# Substitutions in a minibinder against a hemerythrin family protein

The target is a hemerythrin family protein from a Rhodospirillales bacterium.

Target sequence: MQVIALMLDIGKCRSWVVGIKISNKGQSDMLEWKESYSVGVDVIDKDHKILVTLINRYLEESRNQSPIMVHNVFRDLKNYTGFHFDREESLMAQCGYEHLEEHKKQHDAVRELLEDYSRKVTRGASKEDVENFKDFLTSWLFNHVLVEDFKYKECMSTLDLP

Starting binder sequence: SLPSLASRLIRRGRPREASEIARRALEEGVSPEIRAYVAYRLIRALLRQGRREEARRAYAKYRDFMELARDFVDWLLAQ

Computed backbone of the complex, before any changes:
Amino acid sequence: MQVIALMLDIGKCRSWVVGIKISNKGQSDMLEWKESYSVGVDVIDKDHKILVTLINRYLEESRNQSPIMVHNVFRDLKNYTGFHFDREESLMAQCGYEHLEEHKKQHDAVRELLEDYSRKVTRGASKEDVENFKDFLTSWLFNHVLVEDFKYKECMSTLDLP
Amino acid sequence: SLPSLASRLIRRGRPREASEIARRALEEGVSPEIRAYVAYRLIRALLRQGRREEARRAYAKYRDFMELARDFVDWLLAQ
């Protein structure tokens, strides 16, 4: 078992060390939530935790080769991603985040990617499509959370949230 | 799919059409797998039209099957 110290160029995040366990392929696909991933906004942190859970369910169901379950989990993941993006955009607007439009463009690109993949799932996604989408989920979501979402931390800290 | 169509209509500034389609589908009976998301789109479209009280009534009516969406709709209506 190896622990890799990950140094901090991920969007000015102050994560000291991210222990990355290099494991067997089947287990190395699963995402681990760590408290260092928190953006300091409870409702957003909850969204991110739920997204991690849904992504892990997708990874597990795709490994089990259960087409109906994969489709259902993907539908939940796609819709919850929409809830999360809507909440983020609302909060960024409330605090006057100066890069709101740039962040929305990233969200819109993901919305389009999810719609495109939804059509592939409906027509019978190939093995290559499934693997590429798994790579997207695990790499993009973490980059978005650990880099792009950390950029709004200061702005959102000015909000008086209950 | 119907939730995707409603979502696009809302984003394109056509929330009245989105709410009409979603309401009709719920009244006629959509499959259980998408009911939560059709109901969510109805509520979202009503809020975009400023019809907040109607959105609250729709939520009260459909809430019991909106499991995954309930936390977010609670948040939306509290804003």

All structures and binding effects described here are computational predictions, not measurements.

## Helix 3 and its surroundings

The first design carries R8M/Y40L/A69R. In the starting binder, Arg8 of helix 1 has no stable target contact, Tyr40 of helix 3 lies against target Phe83 and hydrogen bonds to target Asp86, and loop residue Ala69 also meets Phe83. Predicted affinity is severely compromised, and no reliable binding mode emerges. Leucine cannot make the tyrosine's hydrogen bond and arginine may crowd Phe83, but the individual effects cannot be separated.

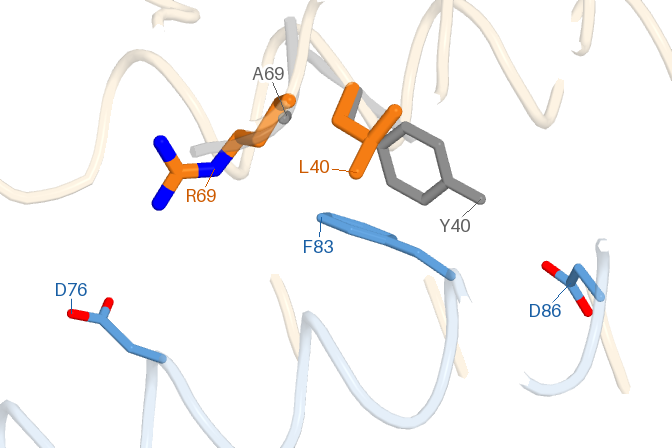
Y40L and A69R near target Asp76, Phe83 and Asp86, with old side chains in gray, new ones in orange and target residues in blue. Throughout, dashed lines are the polar contacts of just the one model drawn; the text follows the consensus of the predictions, so the two can differ.

The starting binder remains the parent sequence, the best design so far. Y37D replaces a helix 3 tyrosine that contacts target Arg75, Asp76, Asn79 and Phe83 and hydrogen bonds to Asp76. The substitution appears detrimental to predicted binding, and the binder's placement becomes uncertain. Losing the broad ring while bringing a negative charge toward Asp76 is a plausible cause.

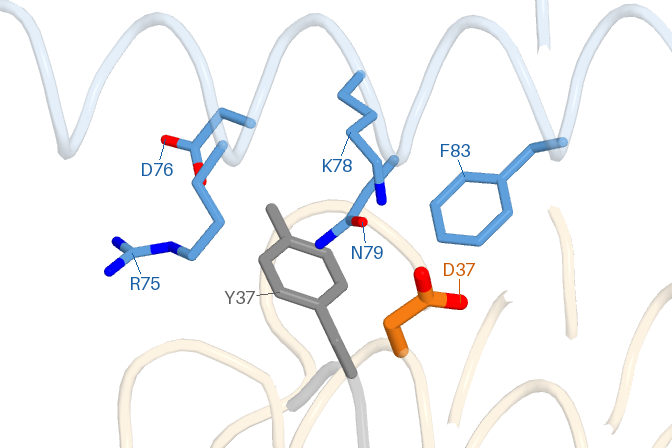
Y37D beside target Arg75, Asp76, Lys78, Asn79 and Phe83.

E33W/R41V/R44K changes the binder's loop residue Glu33, which grazes target Asn72 and Arg75, along with two helix 3 arginines. Arg41 hydrogen bonds to target Asn79, and Arg44 forms a salt bridge with target Asp86. The variant is expected to lose affinity, and its complex is poorly defined. Bulk in the loop or lost polar contacts could be responsible.

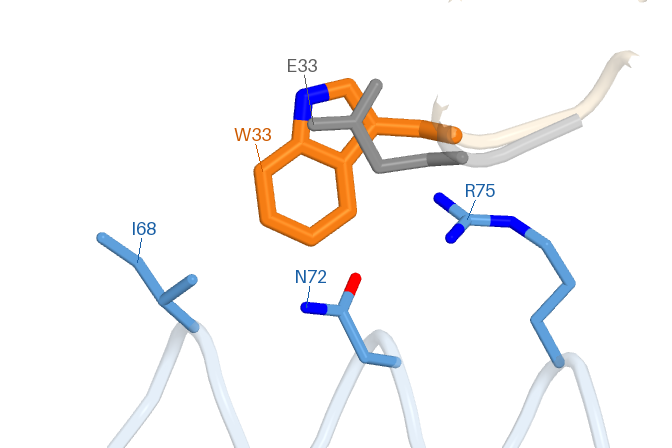
E33W, with the variant laid onto the parent structure, near target Ile68, Asn72 and Arg75.

## Helix 5

W75F alters a binder tryptophan that rests against target Arg87 and Leu91. The modelled grip on the target loosens, with no dependable bound arrangement. Phenylalanine is still aromatic, so the larger surface of the indole may be what this site favors.

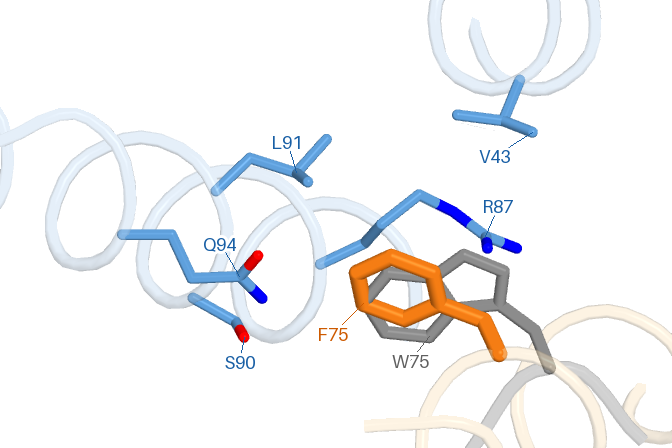
W75F among target Val43, Arg87, Ser90, Leu91 and Gln94.

D71I replaces the binder aspartate that forms a salt bridge with target Lys46. The predicted consequence is weakened binding, and the isoleucine's contacts cannot be assigned. A nonpolar side chain probably suits the neighborhood of target Lys46 and Arg87 poorly because it cannot balance their charges.

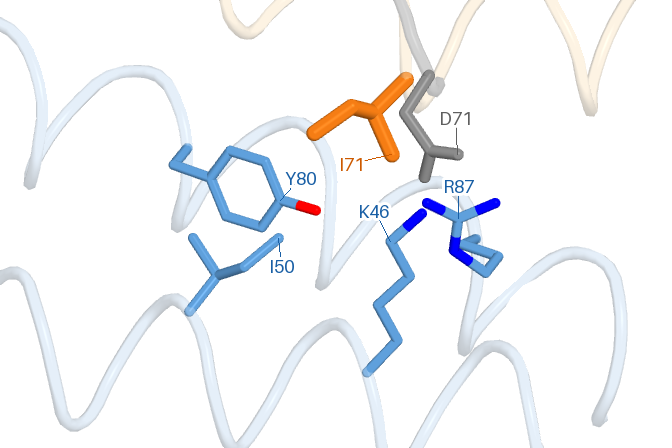
D71I near target Lys46, Ile50, Tyr80 and Arg87.

R11Y/F72L/W75Y spans helices 1 and 5. Binder Arg11 sits near the similarly charged target Arg111, Phe72 lies against target Phe83 and Arg87, and Trp75 covers target Arg87 and Leu91. In predicted binding, the parent sequence has a large advantage, and the variant finds no clear docking position. Shrinking both aromatic residues may cost packing surface, although the loss of Arg11 could also contribute.

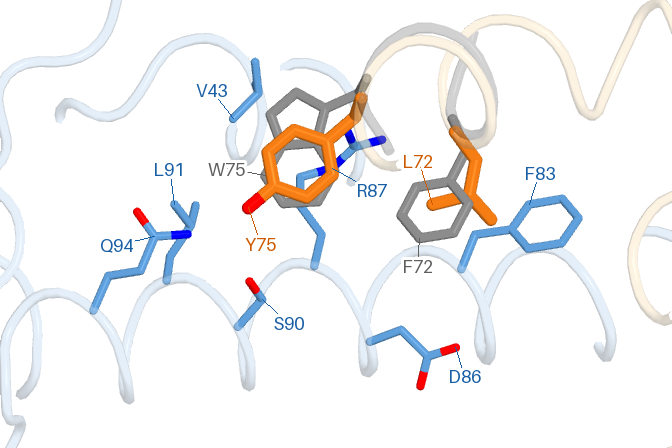
F72L and W75Y, with the variant laid onto the parent structure, near target Phe83, Arg87, Ser90 and Leu91.

## Helix 1 and the loop before helix 3

P3E, still made on the starting binder, replaces a helix 1 proline with no persistent target contact. Predicted affinity is greatly improved, and this design becomes the parent sequence. Glu3 only brushes target Arg75 and Asn79. Attraction to Arg75 may help, but such light contacts do not explain the size of the gain.

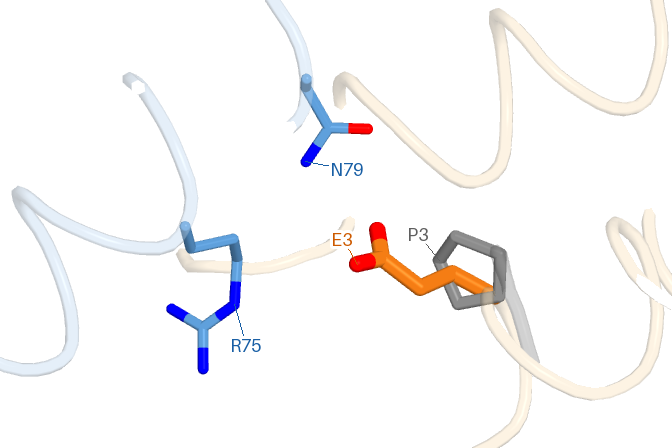
P3E near target Arg75 and Asn79.

E3P/E33G/R44H restores that proline, removes the Glu33 side chain from the edge of target Asn72 and Arg75, and replaces the arginine paired with target Asp86. The combination appears beneficial to predicted binding and is carried forward. The Gly33 backbone hydrogen bonds to target Arg75, His44 rests on Asp86, and Pro3 grazes target Asn79. Binder Arg11 gains a salt bridge to target Asp108 and lies against target Arg111 despite their like charges, while binder Arg41 loses its hydrogen bond to Asn79. This design alone cannot apportion the gain among its substitutions.

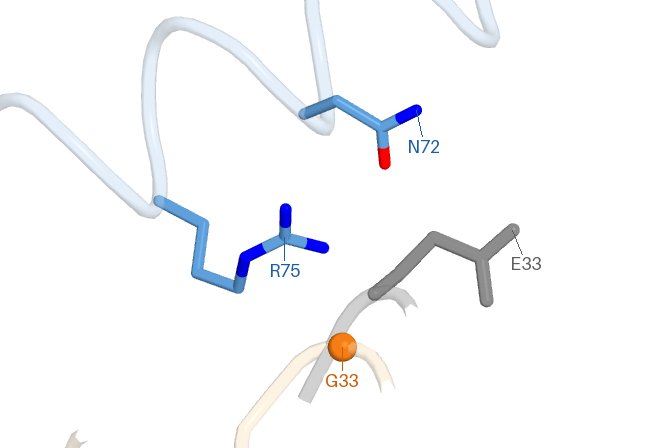
E33G beside target Asn72 and Arg75.

G33Q adds a side chain where the binder backbone now bonds to target Arg75. The variant is predicted to lose much of its affinity and is not retained. Gln33 lies against Arg75, but the backbone hydrogen bond is gone. Glycine may permit a loop shape or close approach that larger residues hinder.

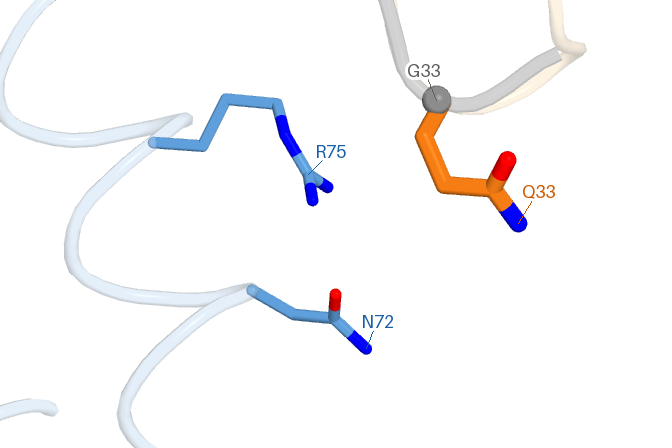
G33Q beside target Asn72 and Arg75.

## Helix 5 and the preceding loop

W75Q puts a polar amide in place of the binder indole that covers target Arg87 and Leu91. The computed grip loosens sharply. Gln75 hydrogen bonds to Arg87, but binder Tyr37 loses its packing with target Arg75, as does binder Leu68 with target Asp76. Together with W75F, this suggests that position 75 needs a large ring surface, which a hydrogen bond does not replace.

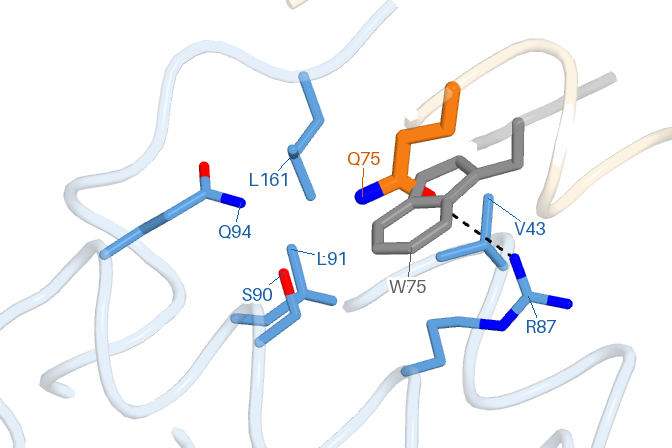
W75Q among target Val43, Arg87, Ser90, Leu91, Gln94 and Leu161.

L68D replaces a binder loop leucine that sits against target Asp76 and Tyr80. The predicted consequence is strengthened binding, making this the parent sequence. Asp68 itself only skims target Tyr80 and Phe83. Elsewhere, binder Pro3, Tyr37 and Tyr40 gain packing against target Asn79, Tyr80 and Asp86, respectively. Gly33 loses its hydrogen bond to target Arg75, and Tyr37 loses both its packing with Arg75 and its hydrogen bond to Asp76. The benefit may come from this resettling of the interface more than from any contact of the aspartate.

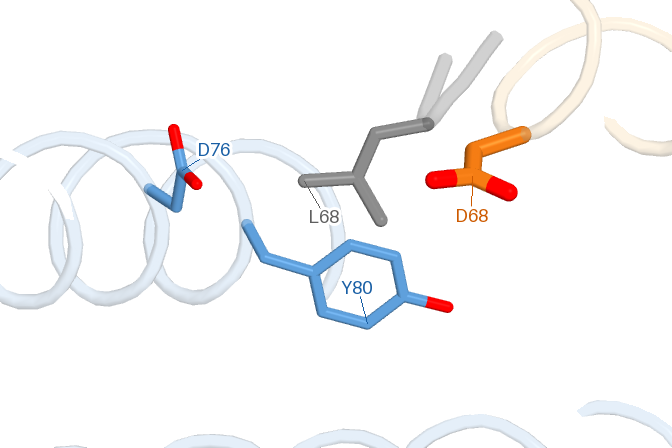
L68D near target Asp76 and Tyr80.

## Helix 3 and the preceding loop

H44R returns arginine to a binder position where histidine now makes only marginal contact with target Asp86. The comparison of predicted binding strongly favors the parent sequence. Arg44 nevertheless lies against Asp86 and forms a salt bridge with it, so the contacts do not explain the loss. An added charge pair does not guarantee a better design.

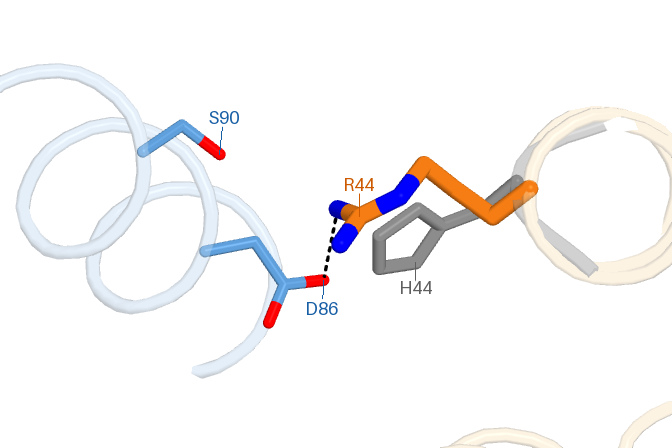
H44R beside target Asp86 and Ser90.

G33E restores the original glutamate in place of a glycine that now lightly touches target Arg75 and Asp76. Predicted affinity is heavily compromised, and the binder cannot be placed reliably. The backbone hydrogen bond is already absent from the parent sequence, so glycine's value probably lies in its small size or conformational freedom.

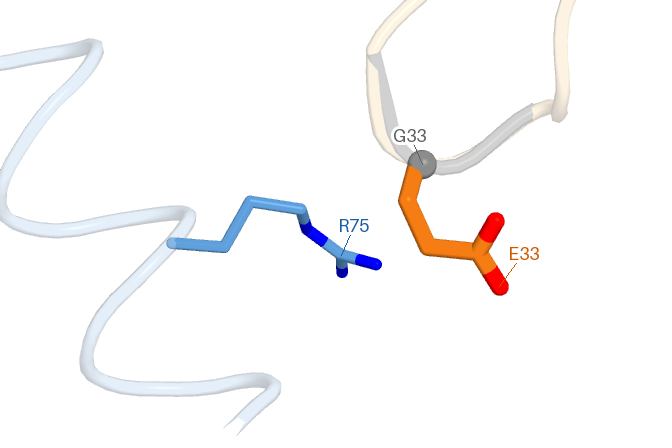
G33E, with the variant laid onto the parent structure, near target Arg75.

## Polar contacts of helices 5 and 1

D71E lengthens the acidic binder side chain that now pairs with target Arg87. The substitution appears highly detrimental to predicted binding, although Glu71 keeps the salt bridge. Binder Pro3, Ile34 and Tyr37 lose packing against target Asn79, Arg75 and Tyr80, respectively, and binder Asp68 comes close to the negative charge of target Asp76. Tyr37 gains contact with target Phe83, and the binder's Ser1 backbone bonds to target Glu115. The extra methylene may preserve the charge pair at the price of shifting the whole binder.

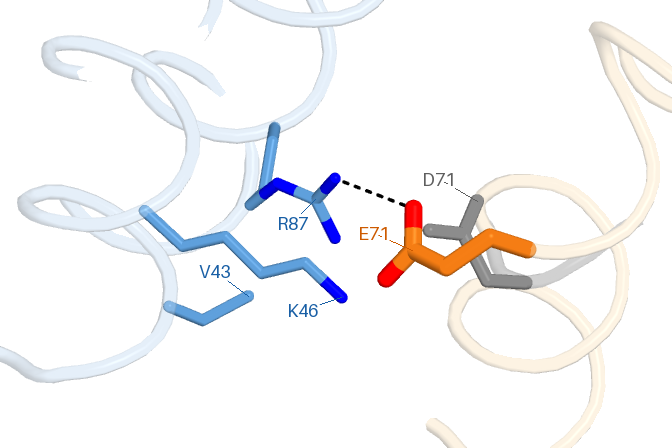
D71E, with the parent binder laid onto the variant's structure, near target Val43, Lys46 and Arg87.

R11E reverses the charge of a binder residue that forms a salt bridge with target Asp108 and lies along target Arg111. The variant is expected to lose substantial affinity, and no convincing complex results. Although glutamate could in principle pair with Arg111, the Asp108 bridge and the arginine's packing seem to matter more.

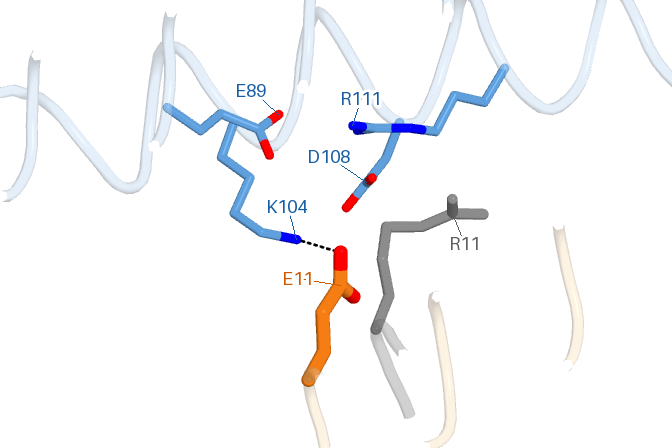
R11E near target Glu89, Lys104, Asp108 and Arg111.

S4E alters the helix 1 serine that hydrogen bonds to target Glu115. The binder's predicted grip loosens markedly, leaving its position unresolved. The likely reason is that a small hydrogen bond donor gives way to a longer side chain that repels Glu115.

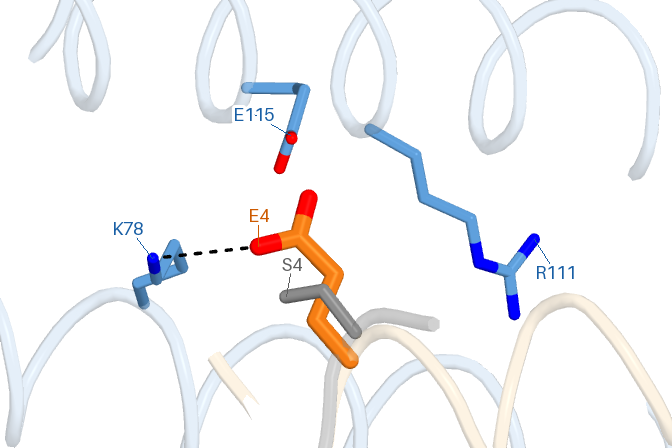
S4E near target Lys78, Arg111 and Glu115.

## The loop facing target Phe83

The parent sequence is still the L68D design, and A69V enlarges its loop alanine, which rests on target Phe83. The computed consequence is strengthened binding, and the substitution is kept. Val69 maintains the contact, and binder Tyr37 regains packing against the same ring. A modest increase in nonpolar volume probably fills the space around Phe83 more completely.

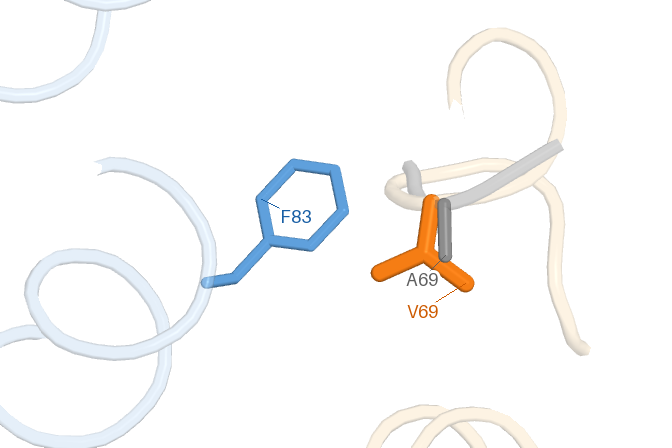
A69V beside target Phe83.

## The complete interface

The A69V design is the best overall, with far stronger predicted binding than the starting binder, from which it differs by E33G/R44H/L68D/A69V.

Final binder sequence: SLPSLASRLIRRGRPREASEIARRALEEGVSPGIRAYVAYRLIHALLRQGRREEARRAYAKYRDFMEDVRDFVDWLLAQ

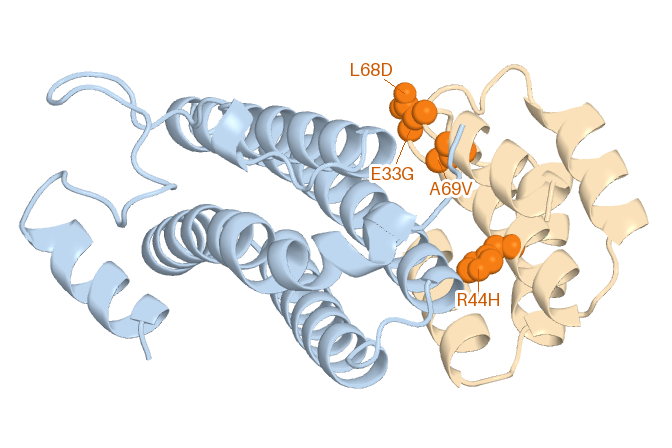
The final complex, with the target in pale blue, the binder in pale orange and side chains that differ from the start as orange spheres.

The predictions favor an aromatic and nonpolar cluster around target Phe83, built from binder Tyr37, Tyr40, Phe72 and a compact valine at position 69. Binder Trp75 extends this surface over target Ser90, Leu91 and Gln94, and every smaller replacement tried there fares worse.

Around that cluster, they favor polar partners matched in both charge and length. Binder Asp71 pairs with target Lys46 and Arg87, Arg11 with target Asp108, and Ser4 with target Glu115, while Tyr40 and Arg41 engage target Asp86. Glycine at binder position 33, histidine at 44 and aspartate at 68 are preferred despite little direct contact, possibly because they let the rest of the interface settle.

The predictions argue against shrinking the aromatic residues, placing acids at binder positions 4, 11 or 37, adding a long side chain at 33, restoring arginine at 44, and making position 71 longer or nonpolar. For this target, they favor preserving the overall fit over adding an isolated hydrogen bond or salt bridge.